# Designing a nanobody against a cold-shock protein

Target, a cold-shock protein from the Terrabacteria group: MAIGTVKWFNAEKGYGFIAVDGAGDDVFVHYSAIETSGFRSLDEGQKVEFDVSQSPKGQQAEHVKPLS

Starting nanobody, numbered sequentially along the chain: DVQLVESGGGLVQAGGSLRLSCAASGFTFSSSDMYWGRQAPGKGREWVSFIDGGSGDTAYASSVKGRFTISRDNAKNTLYLQMNNLKPEDTALYYCAKIVVLDSGDFFVSWGQGTQVTVSS

Predicted structure:
């Protein structure tokens, strides 16, 4: 479980990157990982909570939840 | 066929700079998401940097933020990685990759062969 701030999110392409609190790597986020009741999108600067998975292609966010 | 050919590697002293190039062919480079990765001997692959094909927005691994800059020249079908303030821990085989982000959230990745960067103390 990690906390971060949305660095940028392209709503038309449905993905972006999260800057992780605590000096972690930037983490890729796809819209399908966003857990909200409405349109799955994020705004630059939005705080989020998420799980990180590892792959040879880099880190990816899962179970992404906006924070207030 | 996707072809990616890296160049610009070499031996450099700590604190030095190198610019890597990745010549791309066999696909529409100007719209493609691209990425640099690296692999040190005896270690797993580590992603380094990403650049979006449309917007040009970038992302970096924490280990290289503020020192490395990814860029592209669409007219020359070339991806670049400017590496400044190099450290011995940056020693690795550096490779570029073409990435397609699938609707499922997975990636389809095509890699180059790599160029060796060696940083001496």
């Amino acid at each position: 479980m990690a906390i971060g701030t949305v660095k940028w999110f392209n709503a038309e392409k449905g993905y972006g990157f999260i800057a992780v609190d605590g000096a972690g790597d930037d983490v890729f986020v796809h819209y399908s990982a966003i857990e909200t009741s409405g349109f799955r999108s994020l705004d630059e600067g939005q705080k989020v909570e998420f799980d990180v998975s590892q792959s040879p292609k880099g880190q990816q966010a899962e179970h992404v939840k906006p924070l207030s | 066929d996707v072809q990616l050919v890296e160049s610009g590697g070499g031996l450099v002293q700590a604190g030095g700079s190198l610019r890597l190039s990745c010549a791309a062919s066999g696909f529409t480079f100007s719209s493609s998401d691209m990425y640099w990765g690296r692999q040190a001997p005896g270690k797993g692959r580590e992603w380094v940097s990403f650049i979006d094909g449309g917007s040009g927005d970038t992302a970096y691994a924490s280990s290289v933020k503020g020192r490395f800059t990814i860029s592209r020249d669409n007219a020359k079908n070339t991806l670049y990685l400017q590496m400044n303030n190099l450290k011995p821990e940056d020693t690795a085989l550096y490779y570029c990759a073409k990435i397609v982000v699938l609707d499922s959230g997975d990636f389809f990745v095509s890699w180059g062969q790599g160029t060796q960067v060696t940083v001496s103390s």

All structures and binding effects here come from computation rather than measurement.

## Step 1

Problem: What follows from D to E at position 52 and G to Y at position 54 in the binder's CDR2, plus L to Q at position 102 in CDR3?

Solution: The ranking hardly moves, so the parent sequence stays. In a shifted pose, E52 still touches target K13 but loses the salt bridge and its hydrogen bond to target Y15. Y54 finds no steady partner, and Q102 loses a backbone hydrogen bond to target H30.

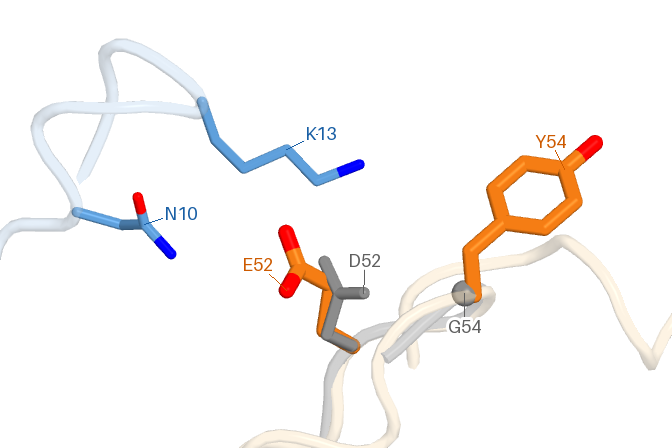
D to E at position 52 and G to Y at position 54, with old side chains (gray) overlaid on the new pose (orange) near target N10 and K13 (blue). Only one of the repeated predictions is pictured each time, with dashes for its possible hydrogen bonds; some don't hold up in repeat predictions, and the text doesn't count them.

## Step 2

Problem: What does V to I at position 101 in CDR3 do?

Solution: Predicted affinity is about level, and valine stays. Both residues rest against target Y15 and F28, so the extra carbon seems tolerated. Binder I99 gains contact with target F17, without evident benefit.

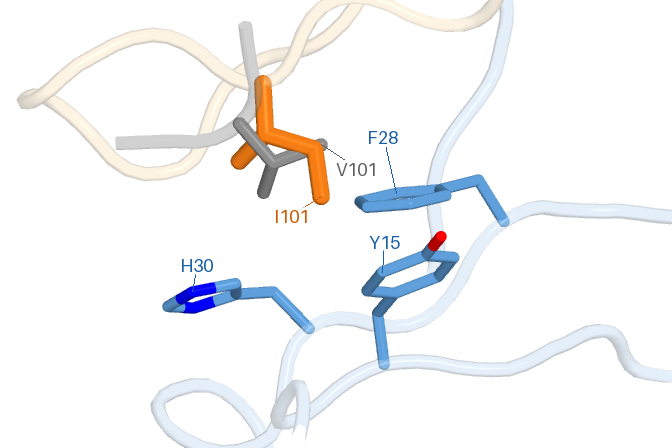
V to I at position 101, near target Y15, F28 and H30.

## Step 3

Problem: How does I to L at position 99 in CDR3 fare?

Solution: It ranks higher and enters the parent sequence. Isoleucine has no steady contact, whereas leucine meets target Y15, perhaps because branching farther from the backbone suits that ring. In the binder's framework, R45 gains a salt bridge to target D25, and W47 a backbone hydrogen bond to target K7.

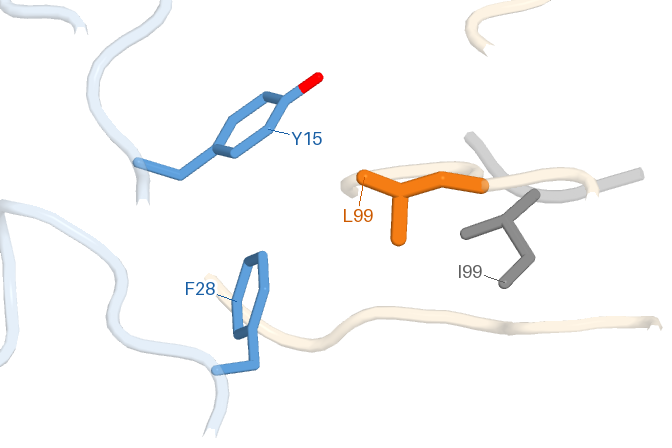
I to L at position 99, near target Y15 and F28.

## Step 4

Problem: What about V to F at position 101?

Solution: Predicted affinity decreases sharply, so valine stays. Its contacts with target Y15 and F28 give way to a complex that cannot be placed reliably. Since isoleucine is tolerated, the ring may simply be too bulky.

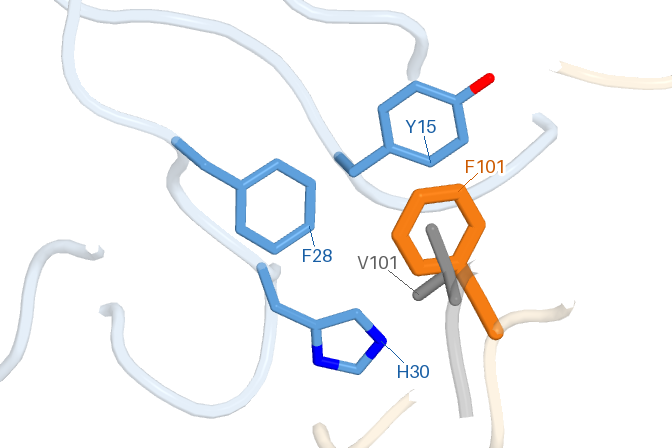
V to F at position 101, near target Y15, F28 and H30.

## Step 5

Problem: In CDR3, what comes of G to S at position 105, D to I at position 106 and F to I at position 107?

Solution: The design ranks lower and is dropped. S105 loses a backbone hydrogen bond to target Q60, which residue 106 only grazes either way. F107 lies against target F28 and G58 through Q60, while I107 merely brushes target K57. Binder Y35 and V101 also lose aromatic contacts, and no single edit can be blamed.

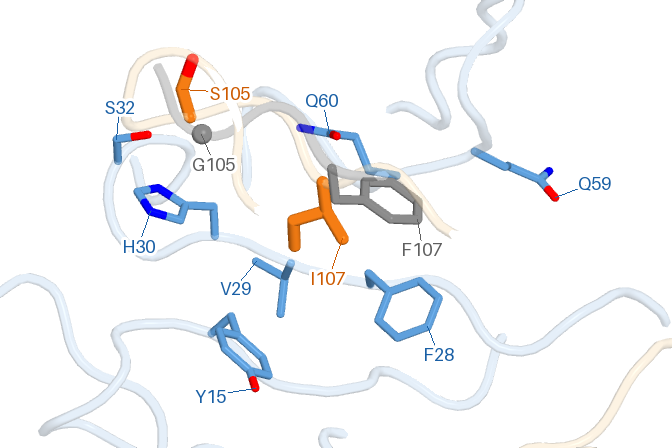
F to I at position 107 and G to S at position 105, near target F28, Q59 and Q60.

## Step 6

Problem: What is the effect of F to W at position 50 in CDR2?

Solution: Predicted binding is stronger, and W50 is carried forward. It keeps the contacts with target W8, K13 and Y15 and adds a hydrogen bond to Y15. Tryptophan's broader ring and NH donor plausibly explain the gain.

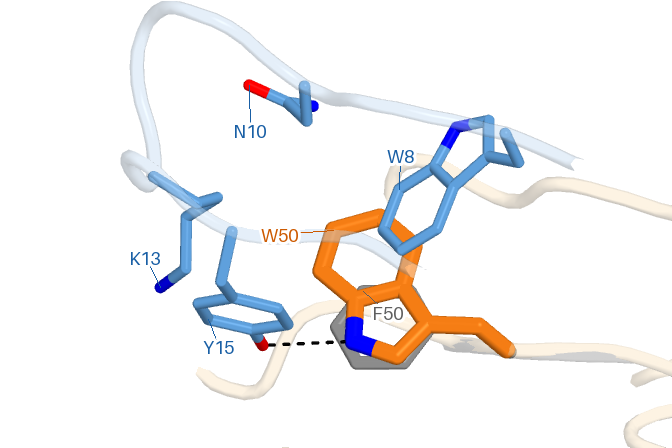
F to W at position 50, near target W8, K13 and Y15.

## Step 7

Problem: How does D to A at position 106 compare?

Solution: The predicted effect is neutral, leaving the parent sequence unchanged. Either residue only skims target Q60, so the charge probably contributes little.

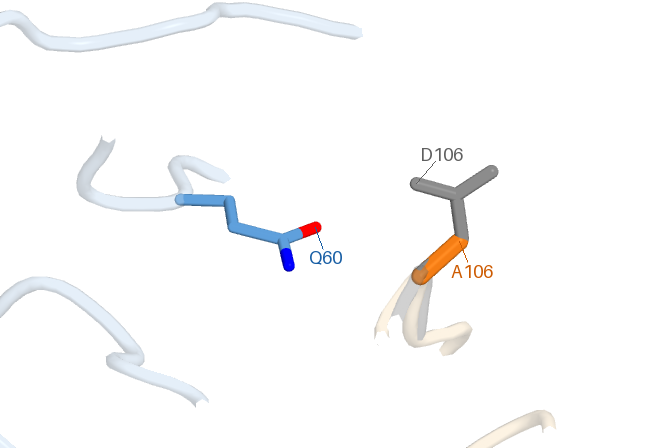
D to A at position 106, near target Q60.

## Step 8

Problem: What happens with W to T at position 50?

Solution: The variant is inferior by the score, and tryptophan stays. Threonine loses the hydrogen bond and scarcely reaches target W8 and Y15, apparently too small to cover them.

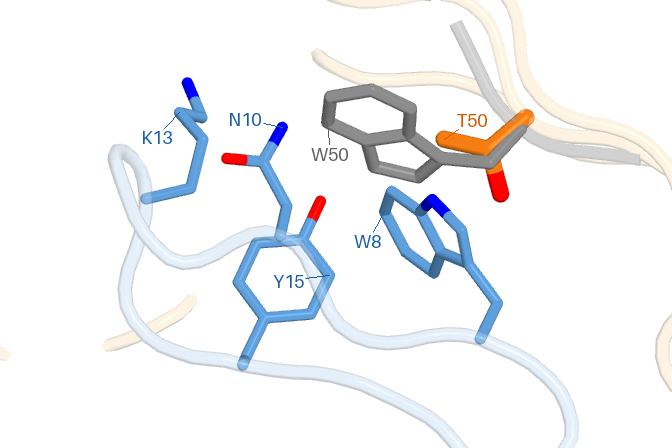
W to T at position 50, near target W8, K13 and Y15.

## Step 9

Problem: What does D to F at position 33 in CDR1 do?

Solution: Predicted binding is far weaker, and the edit is discarded. D33 forms a salt bridge with target K13 and a hydrogen bond with target Y15. Phenylalanine's side chain can make neither, though without a trustworthy pose this explanation is tentative.

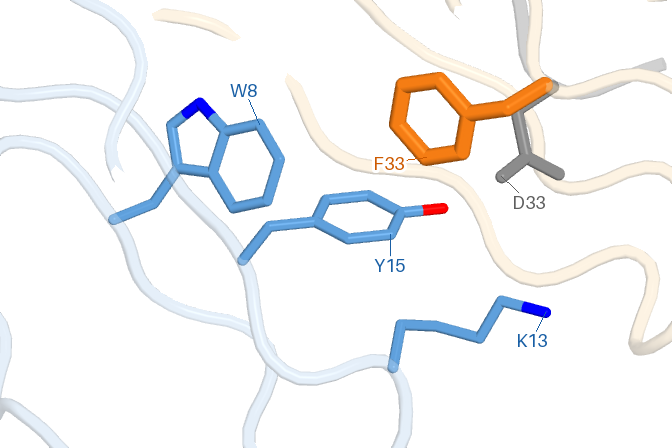
D to F at position 33, near target W8, K13 and Y15.

## Step 10

Problem: And D to E at position 33?

Solution: It ranks far lower, so aspartate stays. Glutamate keeps both interactions and also leans on target Y15, so the contacts do not explain the drop.

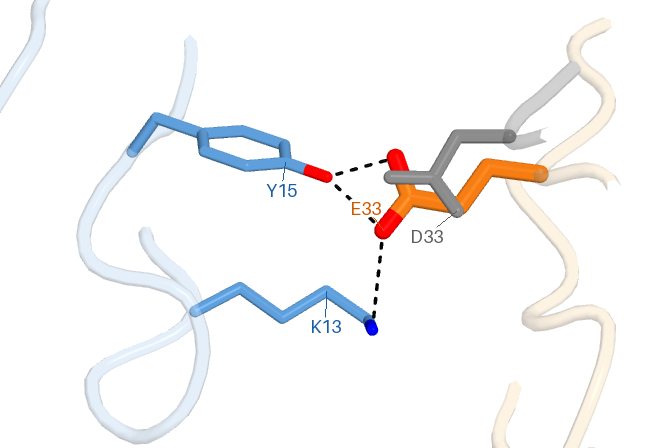
D to E at position 33, near target K13 and Y15.

## Step 11

Problem: How does F to L at position 107 fare?

Solution: It roughly ties with the parent sequence, which stands. Leucine covers less of the target's loop, but keeps contact with target F28 and makes a backbone hydrogen bond to target Q60. Binder K65 loses its salt bridge with target E44. An aromatic ring appears optional at 107.

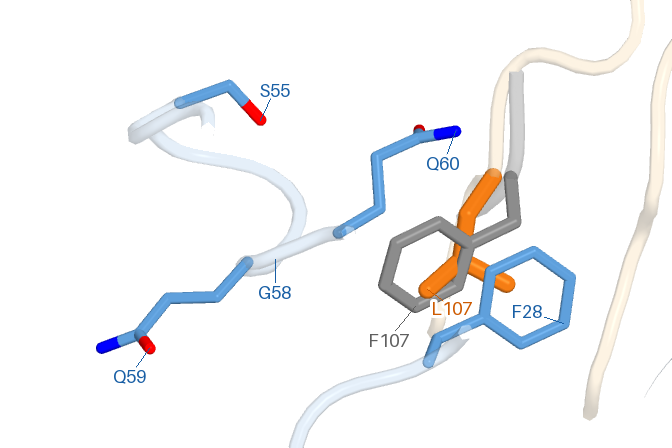
F to L at position 107, near target F28 and Q60.

## Step 12

Problem: What follows from A to R at position 59 in CDR2?

Solution: The predicted effect is strongly negative, and alanine stays. Both residues touch target W8, but with arginine, binder W47 trades packing against target K7 and W8 for D26, and binder W50 leaves target K13. Although binder Y35 gains contacts, the long side chain may crowd its neighbours.

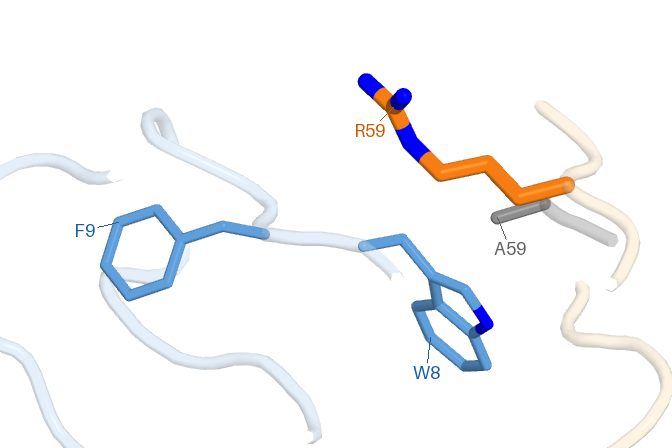
A to R at position 59, near target W8 and F9.

## Step 13

Problem: In CDR3, what comes of D to A at position 106, F to R at position 107 and V to D at position 109?

Solution: Predicted affinity increases, and all three join the parent sequence. Like phenylalanine, R107 lies against target F28 and G58. It also hydrogen-bonds to the backbone of target Q59 and, through its own backbone, to target Q60. Residues 106 and 109 remain peripheral, while binder L99, V101 and W111 gain contacts with target F17, H30 and K57, respectively. Arginine's long stem and polar tip may suit this site, but its contribution is not isolated.

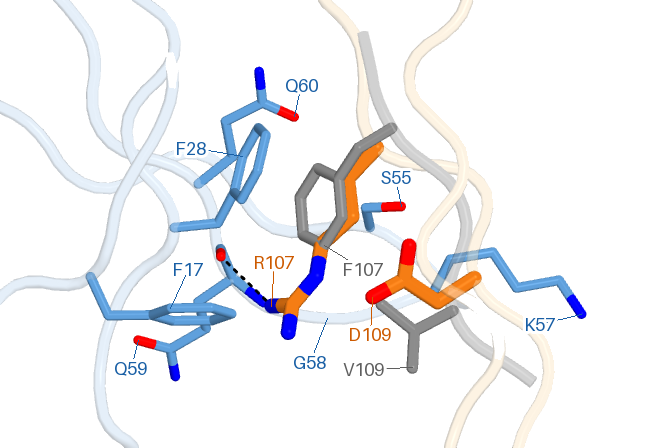
F to R at position 107 and V to D at position 109, near target F28 and K57 through Q60.

## Step 14

Problem: What about Y to V at position 35 in CDR1, with W to F at position 50 and D to Q at position 52?

Solution: The combination is far inferior by the score and is dropped. In a different pose, V35 loses contact with target F17, and F50 lacks the hydrogen bond to target Y15. Q52 trades the salt bridge with target K13 for wider contact and hydrogen bonds to target N10 and Y15. The edits' effects cannot be separated.

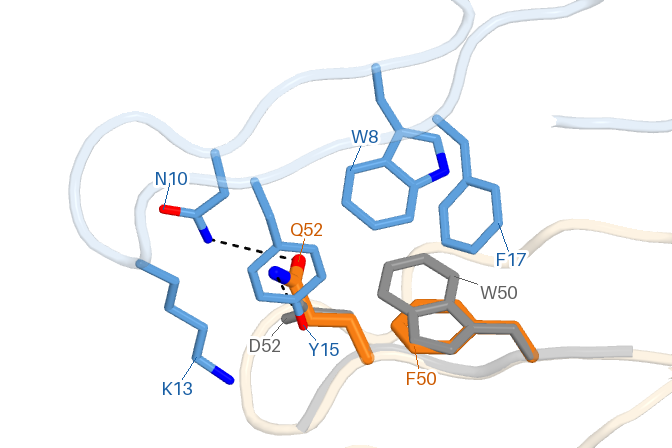
W to F at position 50 and D to Q at position 52, with the old binder overlaid on the new pose near target W8, N10, K13 and Y15.

## Step 15

Problem: What does S to Q at position 104 in CDR3 do?

Solution: Predicted binding is essentially unchanged, and serine stays. Both polar residues only graze target S32, suggesting an exposed position.

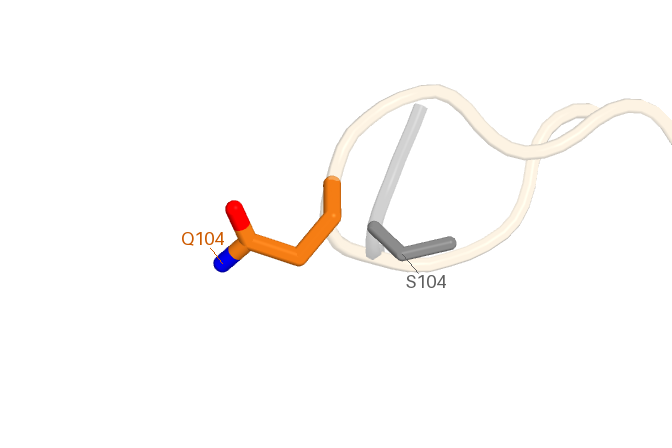
S to Q at position 104, with no target residue close enough to draw.

## Step 16

Problem: How does W to D at position 50 compare?

Solution: Predicted affinity decreases greatly, so tryptophan stays. Aspartate touches target W8 and forms a salt bridge with target K13, but loses target Y15. Binder W47, L99 and W111 also shed contacts. A charge pair seems a poor substitute for a broad ring.

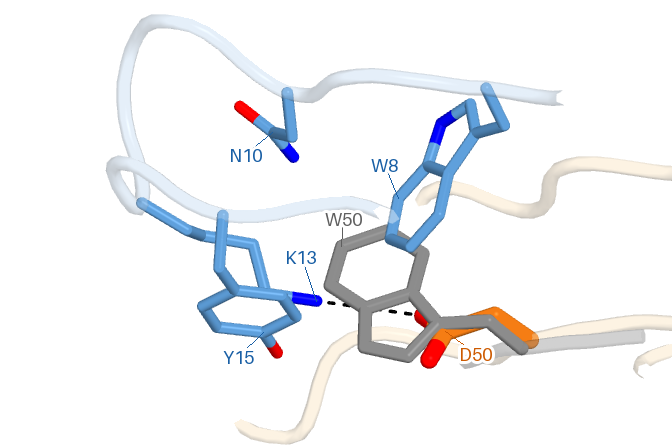
W to D at position 50, near target W8, K13 and Y15.

## Step 17

Problem: What happens with D to Q at position 33?

Solution: It ranks about equally, and aspartate stays. Glutamine keeps the hydrogen bond to target Y15 and rests against its ring, but lacks the salt bridge to target K13. Binder L99 loses contact with target F17. The charge thus seems dispensable, and length alone cannot explain the result for similarly sized glutamate, tested in an earlier parent sequence.

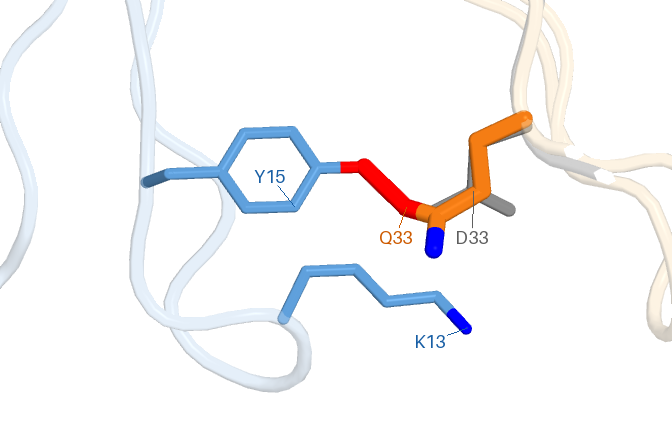
D to Q at position 33, near target K13 and Y15.

## Step 18

Problem: What is the effect of S to I at position 104?

Solution: The predicted effect is negative, and serine stays. Isoleucine loses even the faint contact with target S32. Since glutamine is tolerated, an exposed hydrophobic group or altered loop shape may be responsible.

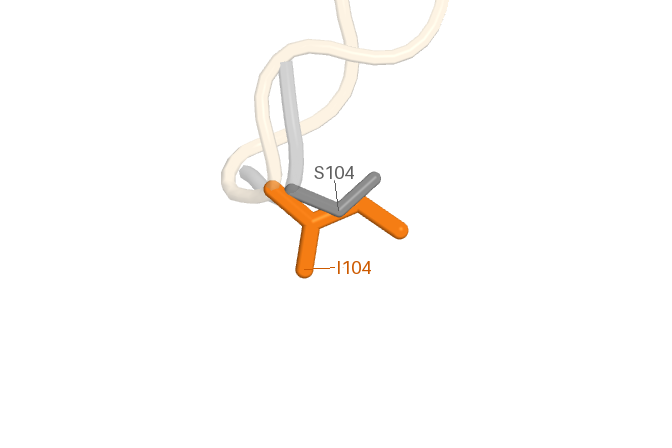
S to I at position 104, with no target residue close enough to draw.

## What the predictions favor

The best design ranks far higher than the start and has a confidently predicted interface. It carries W50, L99, A106, R107 and D109: DVQLVESGGGLVQAGGSLRLSCAASGFTFSSSDMYWGRQAPGKGREWVSWIDGGSGDTAYASSVKGRFTISRDNAKNTLYLQMNNLKPEDTALYYCAKLVVLDSGARFDSWGQGTQVTVSS

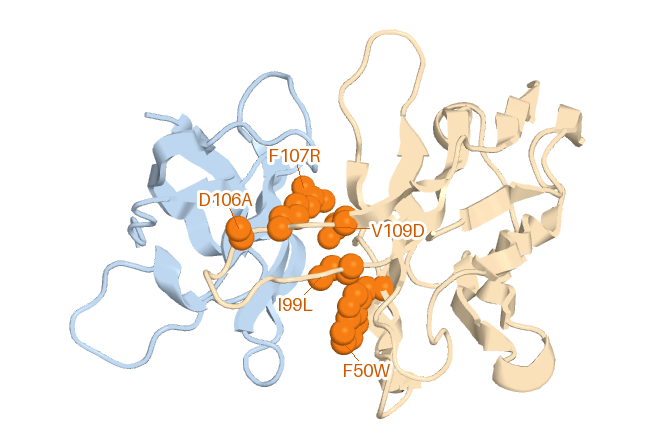
The final complex, with the target pale blue, the binder pale orange and changed side chains as orange spheres.

The predictions favor a binder that covers the target's aromatic residues. Tryptophan at binder position 50 spans target W8 and Y15, leucine at 99 meets target Y15 and F17, and valine or isoleucine at 101 fits against target Y15 and F28. Position 107 appears to need a side chain that reaches target F28, as phenylalanine, leucine and arginine do, with arginine part of the best combination.

Around this core, the models favor aspartate or glutamine at 33, hydrogen-bonded to target Y15, alanine over arginine at 59, and a polar residue at 104. They argue against phenylalanine or glutamate at 33, small polar residues at 50, a bulky ring at 101 and isoleucine at 104.